Scientist: The target is dehydrogenase/reductase SDR family member 11 from Homalodisca liturata: MKKRNNEHGHVIMINSVAAHTSQYPIGGMYYASKHGVKVLAMCLRKELADRNSTIKVTCVSPGRTRTDIAGTPPPEWIAMEASDVATAVVNVLSASPVTQICEVIMTPVPTKFTIY

The starting minibinder is: DESIEEAREYLKELAEGYKKSGSEEGQLMAEILEAIAEQLPEKKFKNEETIRQAVRGFMMAFMAFQ

Modelled complex:
Amino acid sequence: MKKRNNEHGHVIMINSVAAHTSQYPIGGMYYASKHGVKVLAMCLRKELADRNSTIKVTCVSPGRTRTDIAGTPPPEWIAMEASDVATAVVNVLSASPVTQICEVIMTPVPTKFTIY
Amino acid sequence: DESIEEAREYLKELAEGYKKSGSEEGQLMAEILEAIAEQLPEKKFKNEETIRQAVRGFMMAFMAFQ
Repeated sequence: MKKRNNEHGHVIMINSVAAHTSQYPIGGMYYASKHGVKVLAMCLRKELADRNSTIKVTCVSPGRTRTDIAGTPPPEWIAMEASDVATAVVNVLSASPVTQICEVIMTPVPTKFTIY
Repeated sequence: DESIEEAREYLKELAEGYKKSGSEEGQLMAEILEAIAEQLPEKKFKNEETIRQAVRGFMMAFMAFQ
């Protein structure tokens, strides 16, 4: 059932820029896992499309982001804040009803982590 | 409005769960969830299940950080 019609739901998956590159040779499983999350989002989006659902799926892949854990990352490093990632998510949710932003890749500036 | 408030409460509860992990990734997810709850627009979420599905995706991503 639950094809109740015009569902405006939105699945947000927070991932990592590691889903789009493999620049850290040690930790290959970490990078493979992040690519796996991206593939899972793609699979979910296809399943929803096959069911004619309007539920959207967005994968947000932030780079270096600061946490409240002391020294993570060190204060002198350039990093985004959790609120920066949150702002991106809210913007994604604000897209028009027919617009699905599929991926958001975001990094702090300056950065030496380049994706394209 | 009430749907938005319910979503905020849900996001904060999820954030608390992630904080209990004690990991850097869990703390980061908790901070992001709390920030979303504070920035959530006045528009309501149409489907609480969508938020729950995002939580499952978040948990998978943080396990992969290890």

All structures and binding effects here are model predictions, and experiments might show something different.

What happens with Q27W, M29Y and I36F?

Colleague: Predicted binding is reduced. The new rings at 27 and 29 keep the old contacts with target Ile69 and Ile14, but Phe36 leaves target Ala86 for Val90 and Leu93, and the binder shifts. The extra bulk may disturb how its second helix sits. The starting design remains the current lead.

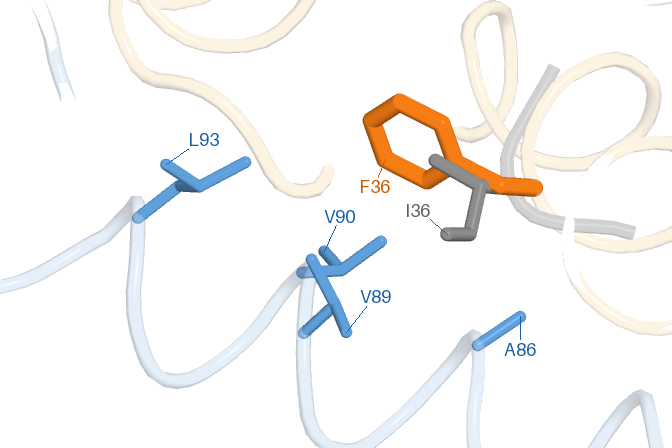
I36F near target Ala86, Val89, Val90 and Leu93, with the old side chain gray, the new one orange and target residues blue. Throughout, dashed lines are the polar contacts of just the one model drawn; the text counts only contacts that most of the models share.

Scientist: What about E24A, L28R and E31Y?

Colleague: This candidate is a poorer predicted binder and is set aside. Ala24 loses target Ile69 and Thr72, while Arg28 trades packing against target Thr65 and Thr67 for a hydrogen bond to the Asn15 backbone. Tyr31 hydrogen-bonds to target Asp68, apparently without making up for the lost packing.

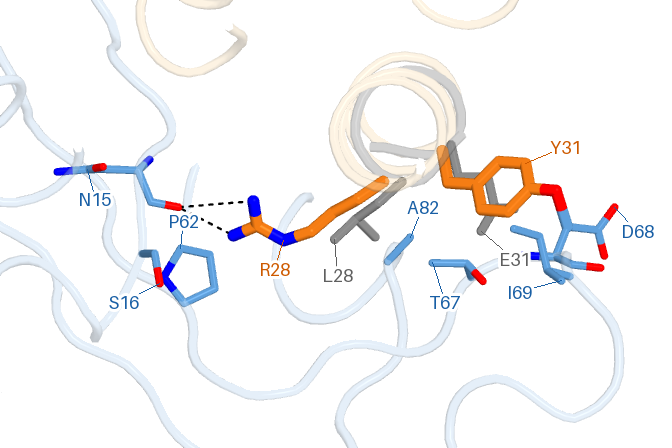
E31Y and L28R with target Asn15, Thr67 and Asp68.

Scientist: And Q27N, I32F and F58V?

Colleague: They are computed to be unfavorable, so the current lead stays. The shorter Asn27 loses target Ile69, and Val58 swaps packing on target Ile12 for a backbone hydrogen bond with His10. Phe32 reaches target Ile14, but the binder moves and its Met29 loses that same residue.

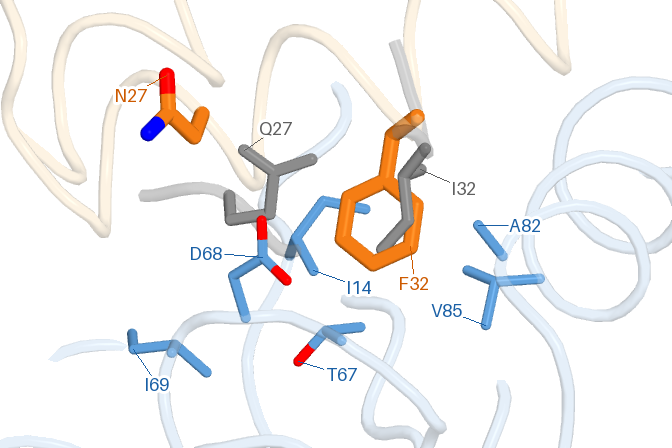
I32F and Q27N with target Ile14, Ile69, Ala82 and Val85.

Scientist: How do L28F and Q39Y fare?

Colleague: They are predicted to destabilize the complex greatly and are dropped. No reliable binding arrangement emerges, so the new contacts are unknown. Binder Gln39 had hydrogen-bonded to the backbone of target Ser83 and Thr87 and to the Thr87 side chain, a network tyrosine is unlikely to reproduce.

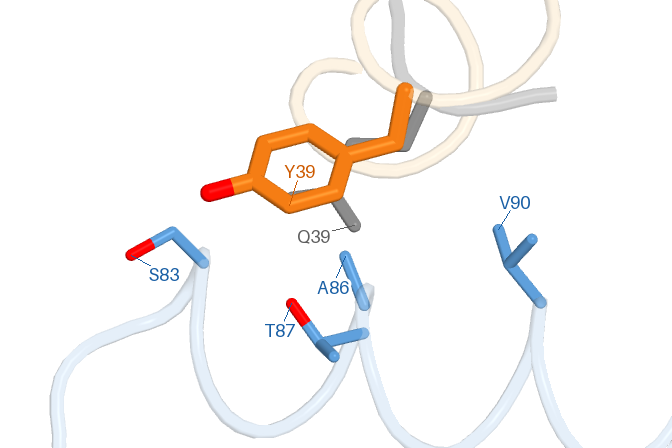
Q39Y with target Ser83, Ala86 and Thr87.

Scientist: What do K43R and F58I do?

Colleague: Predicted binding is improved, making this the current lead. In the binder's loop, Lys43 had no lasting contact, whereas Arg43 lies against target Val90 and hydrogen-bonds to Asn91 and Ser94. Arginine's several hydrogen-bond donors plausibly suit this polar helix end. Ile58 keeps the contact with target Ile12, and its share of the gain is unclear.

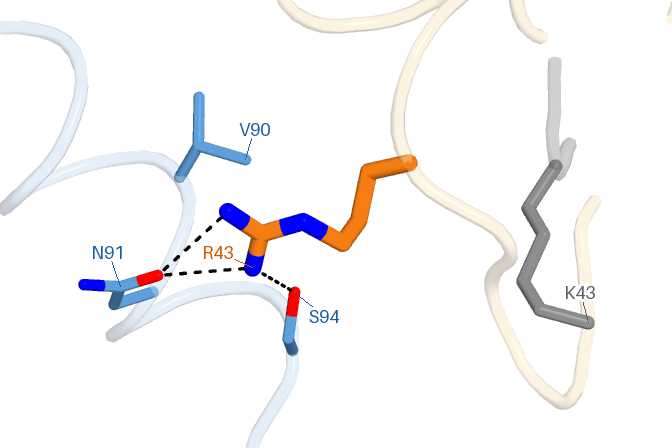
K43R with target Val90, Asn91 and Ser94, the old binder laid onto the new pose.

Scientist: What about E31D, Q39Y and M60Y?

Colleague: The candidate is computed to be unfavorable and is not kept. Asp31 loses target Thr67 while leaving a negative charge beside Asp68. Tyr39 rests on the target helix without glutamine's hydrogen bonds, a likely cost. Position 60 has no lasting contact either way.

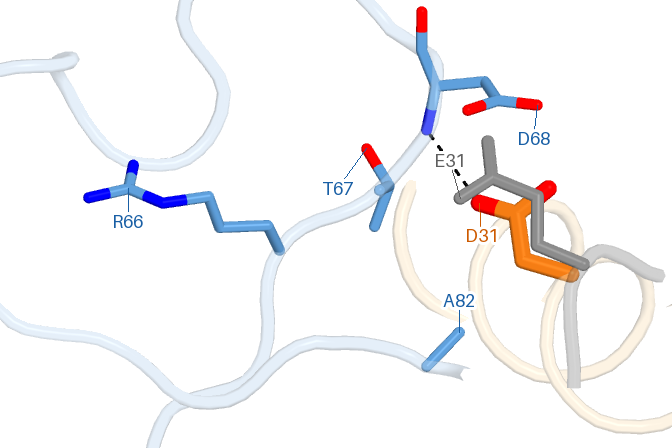
E31D with target Thr67 and Asp68.

Scientist: And Q27M, I32V and K46Y?

Colleague: These are predicted to stabilize the complex and are carried forward. Met27 still meets target Ile69, and Val32 still meets Ala82 and Val85. Tyr46 lies across target Ala95, Ser96 and Pro97, where lysine made no steady contact. Aromatic rings pack well against proline, so this may be the main gain.

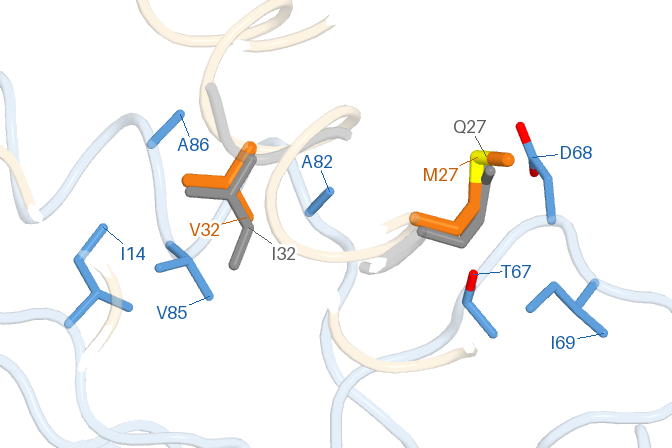
I32V and Q27M with target Ile69, Ala82 and Val85.

Scientist: How about I58E and F65Y?

Colleague: Predicted binding is sharply reduced, and the current lead stands. Glu58 loses target Ile12, probably because a carboxylate suits that nonpolar strand surface badly. Tyr65 gives up phenylalanine's contact with target Val37 and only brushes Ser33 and Lys34.

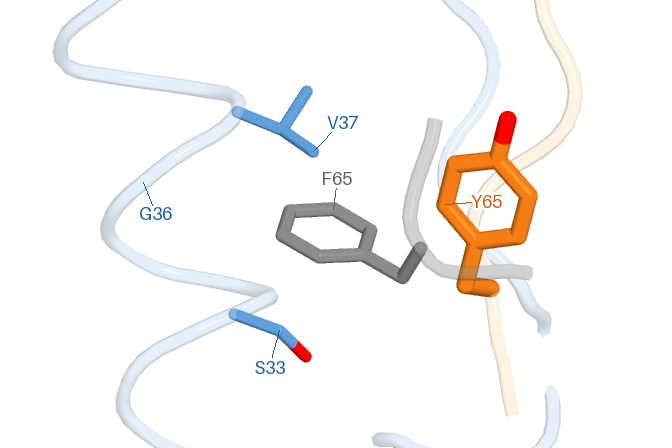
F65Y with target Ser33 and Val37.

Scientist: What comes of L28A, Y46V and F65L?

Colleague: This is a much poorer predicted binder, so it is discarded. Ala28 loses target Val17 and Thr65, and Val46 loses the whole target patch from Ala95 to Pro97. Leu65 keeps target Val37 and adds Met13, so the two shortened side chains at 28 and 46 are the likelier causes.

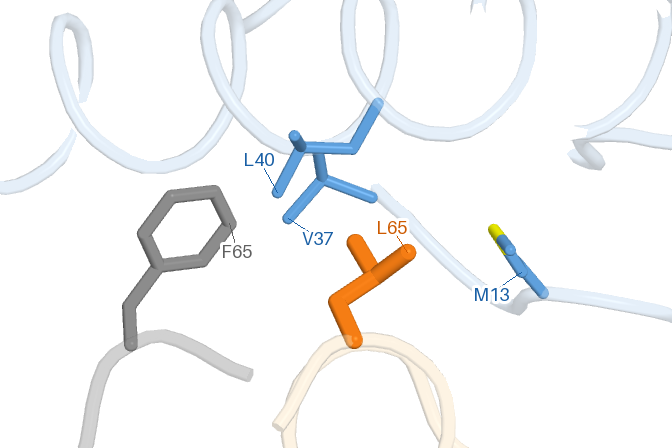
F65L with target Met13 and Val37, the old binder laid onto the new pose.

Scientist: And R43S with G57V?

Colleague: The pair is computed to be strongly unfavorable and is dropped. Ser43 only grazes target Ser94, losing arginine's packing and hydrogen bonds. Val57 touches target Val11 but lacks glycine's backbone hydrogen bond with Ile12. Either loss could matter.

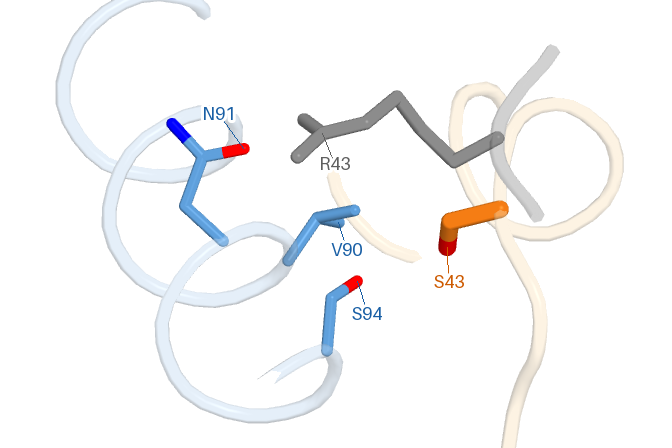
R43S with target Val90, Asn91 and Ser94.

Scientist: What about E24F, R43Q and I58Y?

Colleague: They are predicted to destabilize the complex substantially, leaving the current lead in place. Phe24 touches target Thr67 and Thr72 but loses Ile69 and the hydrogen bond to Thr72. Gln43 keeps target Val90 without bonding to Asn91 or Ser94, and Tyr58 hardly meets target Ile12. Three separate sites lose interactions together.

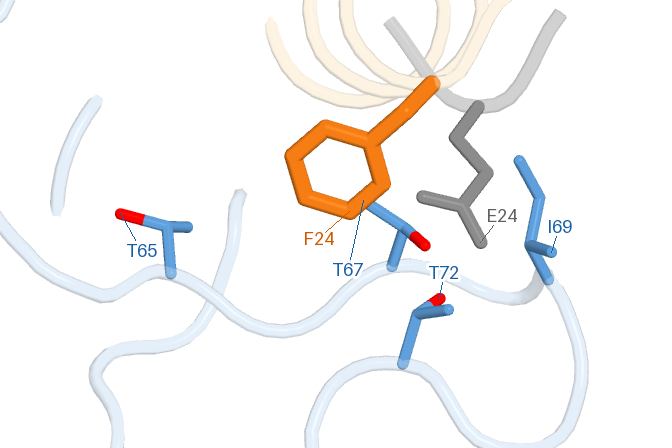
E24F with target Thr67, Ile69 and Thr72.

Scientist: How do E31V, I36D and A61K fare?

Colleague: Predicted binding is greatly reduced, with no dependable placement of the binder, and the candidate is set aside. Binder Ile36 had sat against target Ala86 and Val89, where burying aspartate should be costly. Lysine might also crowd the spot Ala61 filled beside target Val37.

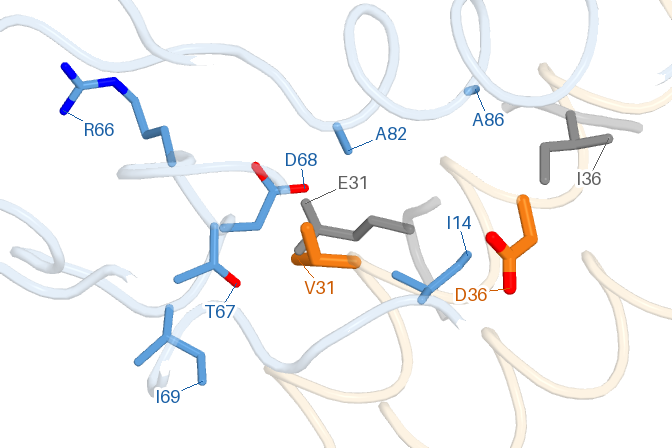
E31V and I36D with target Thr67, Asp68 and Ala86, the variant laid onto the earlier design's pose.

Scientist: And L28F, A35K and F62I?

Colleague: Predicted binding is essentially unchanged, so the current lead stays. Phe28 keeps target Thr65 and trades Val17 for Thr67 and Ala82. Lys35 retains target Ser83, and position 62 loses only a glancing contact. Since phenylalanine is tolerated at 28 here, Q39Y is the likelier problem in their earlier pairing.

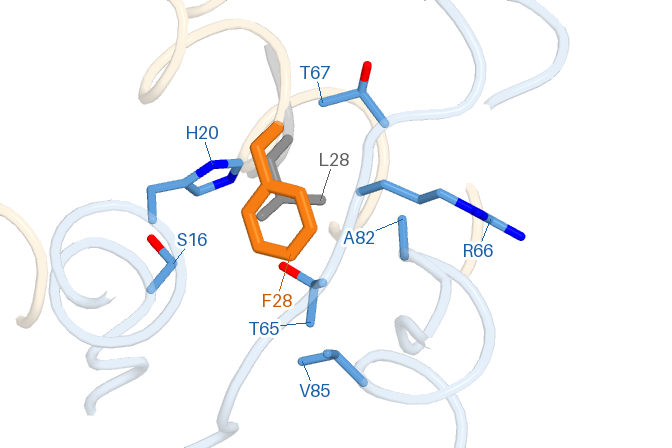
L28F with target Thr65, Thr67 and Ala82.

Scientist: What do E31L, V55A and F65S do?

Colleague: They are computed to be about neutral and are not adopted. Leu31 still meets target Thr67 and Asp68, shedding both the repulsion from Asp68 and the hydrogen bond to its backbone, which may cancel out. Position 55 makes no steady contact. Ser65 loses target Val37, suggesting that contact is dispensable.

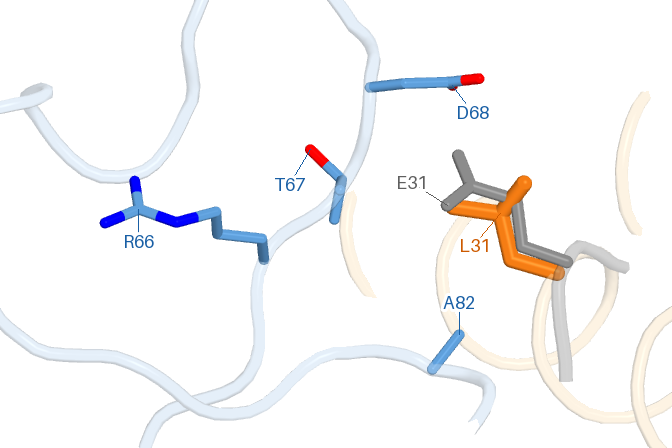
E31L with target Thr67 and Asp68.

Scientist: What about R43A, F45Y and Y46I?

Colleague: The result is a far poorer predicted binder, and it is dropped. Ala43 loses arginine's hydrogen bonds, Tyr45 loses phenylalanine's hold on target Val90, Leu93 and Ser94, and Ile46 leaves the target's Pro97 patch for Leu93. Most of this binder loop's grip is gone.

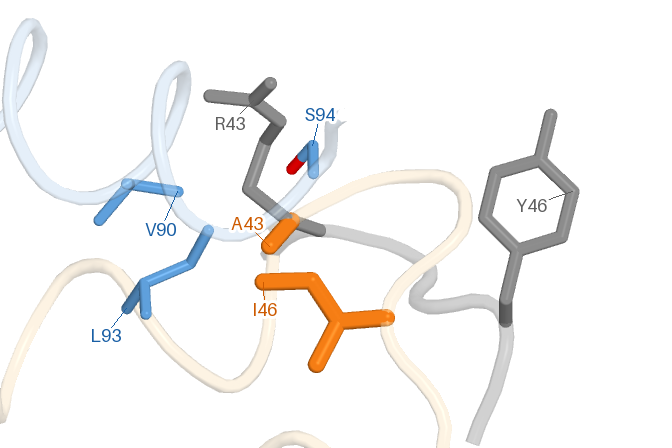
Y46I and R43A with target Val90, Leu93 and Ser94, the old binder laid onto the new pose.

Scientist: And E31Q, I51V and A64Q?

Colleague: They are computed to be favorable, giving a new current lead. Gln31 keeps glutamate's packing and its hydrogen bond to the backbone of target Asp68, without the like charge. That is the clearest explanation, though unproven, as Val51 simply retains target Leu93 and Gln64 makes no lasting contact.

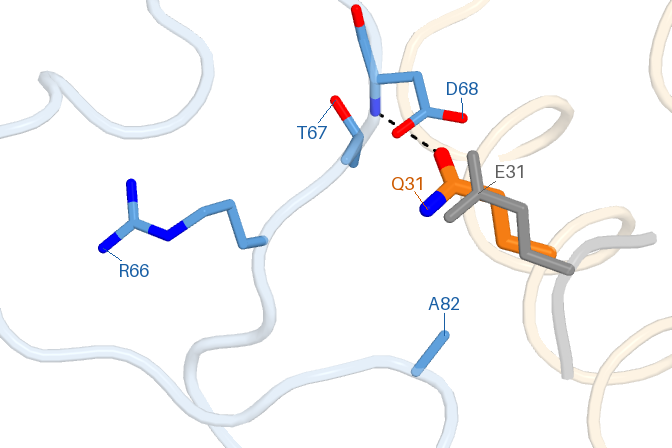
E31Q with target Thr67 and Asp68.

Scientist: How about V32I, I36V and A61P?

Colleague: This is a better predicted binder and becomes the current lead. Ile32, the starting residue again, and Val36 keep their partners on the target helix. Pro61 loses backbone hydrogen bonds to target Ile14 and Lys34 but packs against Met13 and Val37, while binder Gly57 regains its backbone bond with target Ile12. Proline may stiffen the loop in a useful shape.

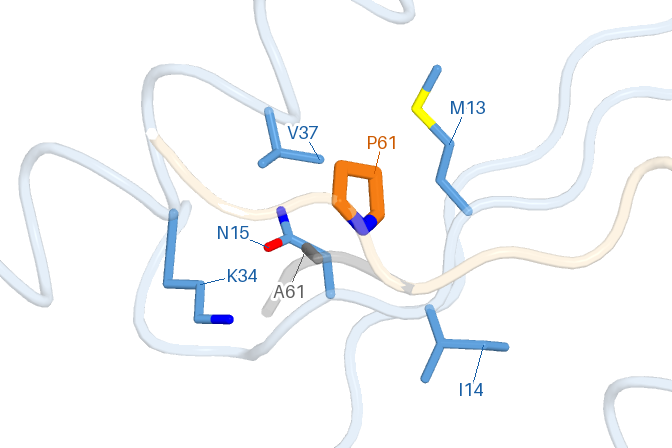
A61P with target Met13, Ile14, Lys34 and Val37.

Scientist: What happens with G22I, E24D and A54G?

Colleague: Predicted binding is about the same, so they are not carried forward. Ile22 loses a faint contact with target Ile69, Asp24 only skims Thr72, and Gly54 loosens against His10. Binder Ile58 gains target Ile14, which may offset these small losses.

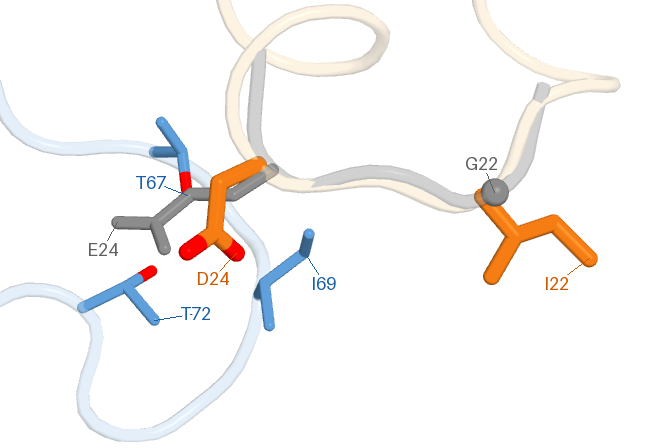
E24D and G22I with target Thr67, Ile69 and Thr72.

Scientist: And Q31L, Q53N and P61A?

Colleague: They are predicted to destabilize the complex and are dropped. Leu31 loses the hydrogen bond to target Asp68, this time with no repulsion to relieve, and Asn53 loses a slight touch on His8. Ala61 recovers its backbone bond with target Ile14 but loses Met13. The bond from binder Gly57 to target Ile12 also goes, as does the salt bridge from binder Glu25 to target Lys34.

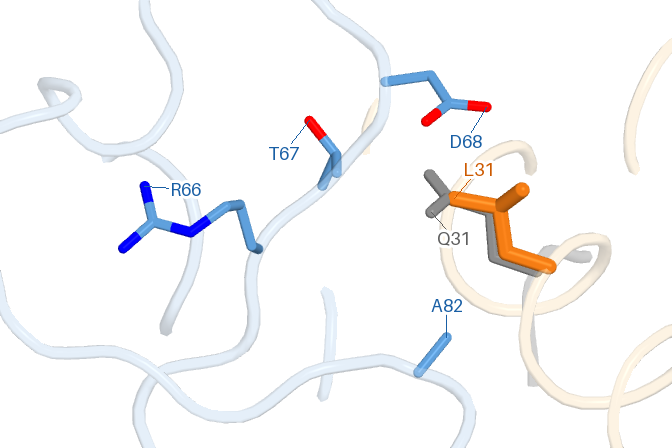
Q31L with target Thr67 and Asp68.

Scientist: Which design is best overall?

Colleague: The current lead, a far better predicted binder than the start. It carries Q27M, E31Q, I36V, K43R, K46Y, I51V, F58I, A61P and A64Q: DESIEEAREYLKELAEGYKKSGSEEGMLMAQILEAVAEQLPERKFYNEETVRQAVRGIMMPFMQFQ

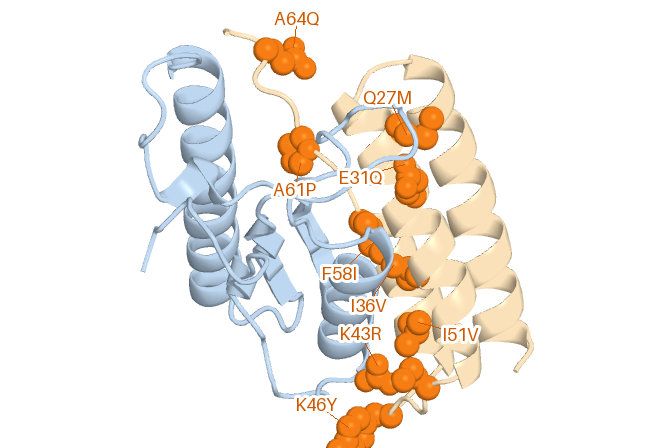
The final complex, with the target pale blue, the binder pale orange and side chains that differ from the start as orange spheres.

Scientist: What does this target want from a binder?

Colleague: Changes always came in groups, so individual credit is inferred. On the binder's second helix, the predictions favor a sizable nonpolar residue at 28, and isoleucine or valine at 32 and 36 against target Ala82, Val85, Ala86 and Val89. They favor glutamine at 31 and 39, hydrogen-bonding to target Asp68 and to Ser83 and Thr87, respectively.

In the following loop, they favor Arg43 at target Val90 and Asn91, Phe45 against Val90 and Leu93, and Tyr46 over Pro97. Farther along, binder Gly57 and Met59 pair backbones with the target strand at Ile12 and Ile14, with nonpolar packing from binder Ile58 and Pro61.

The predictions argue against negative charge at binder positions 31, 36 and 58, tyrosine at 39 or 58, and shortening Arg43 or Tyr46.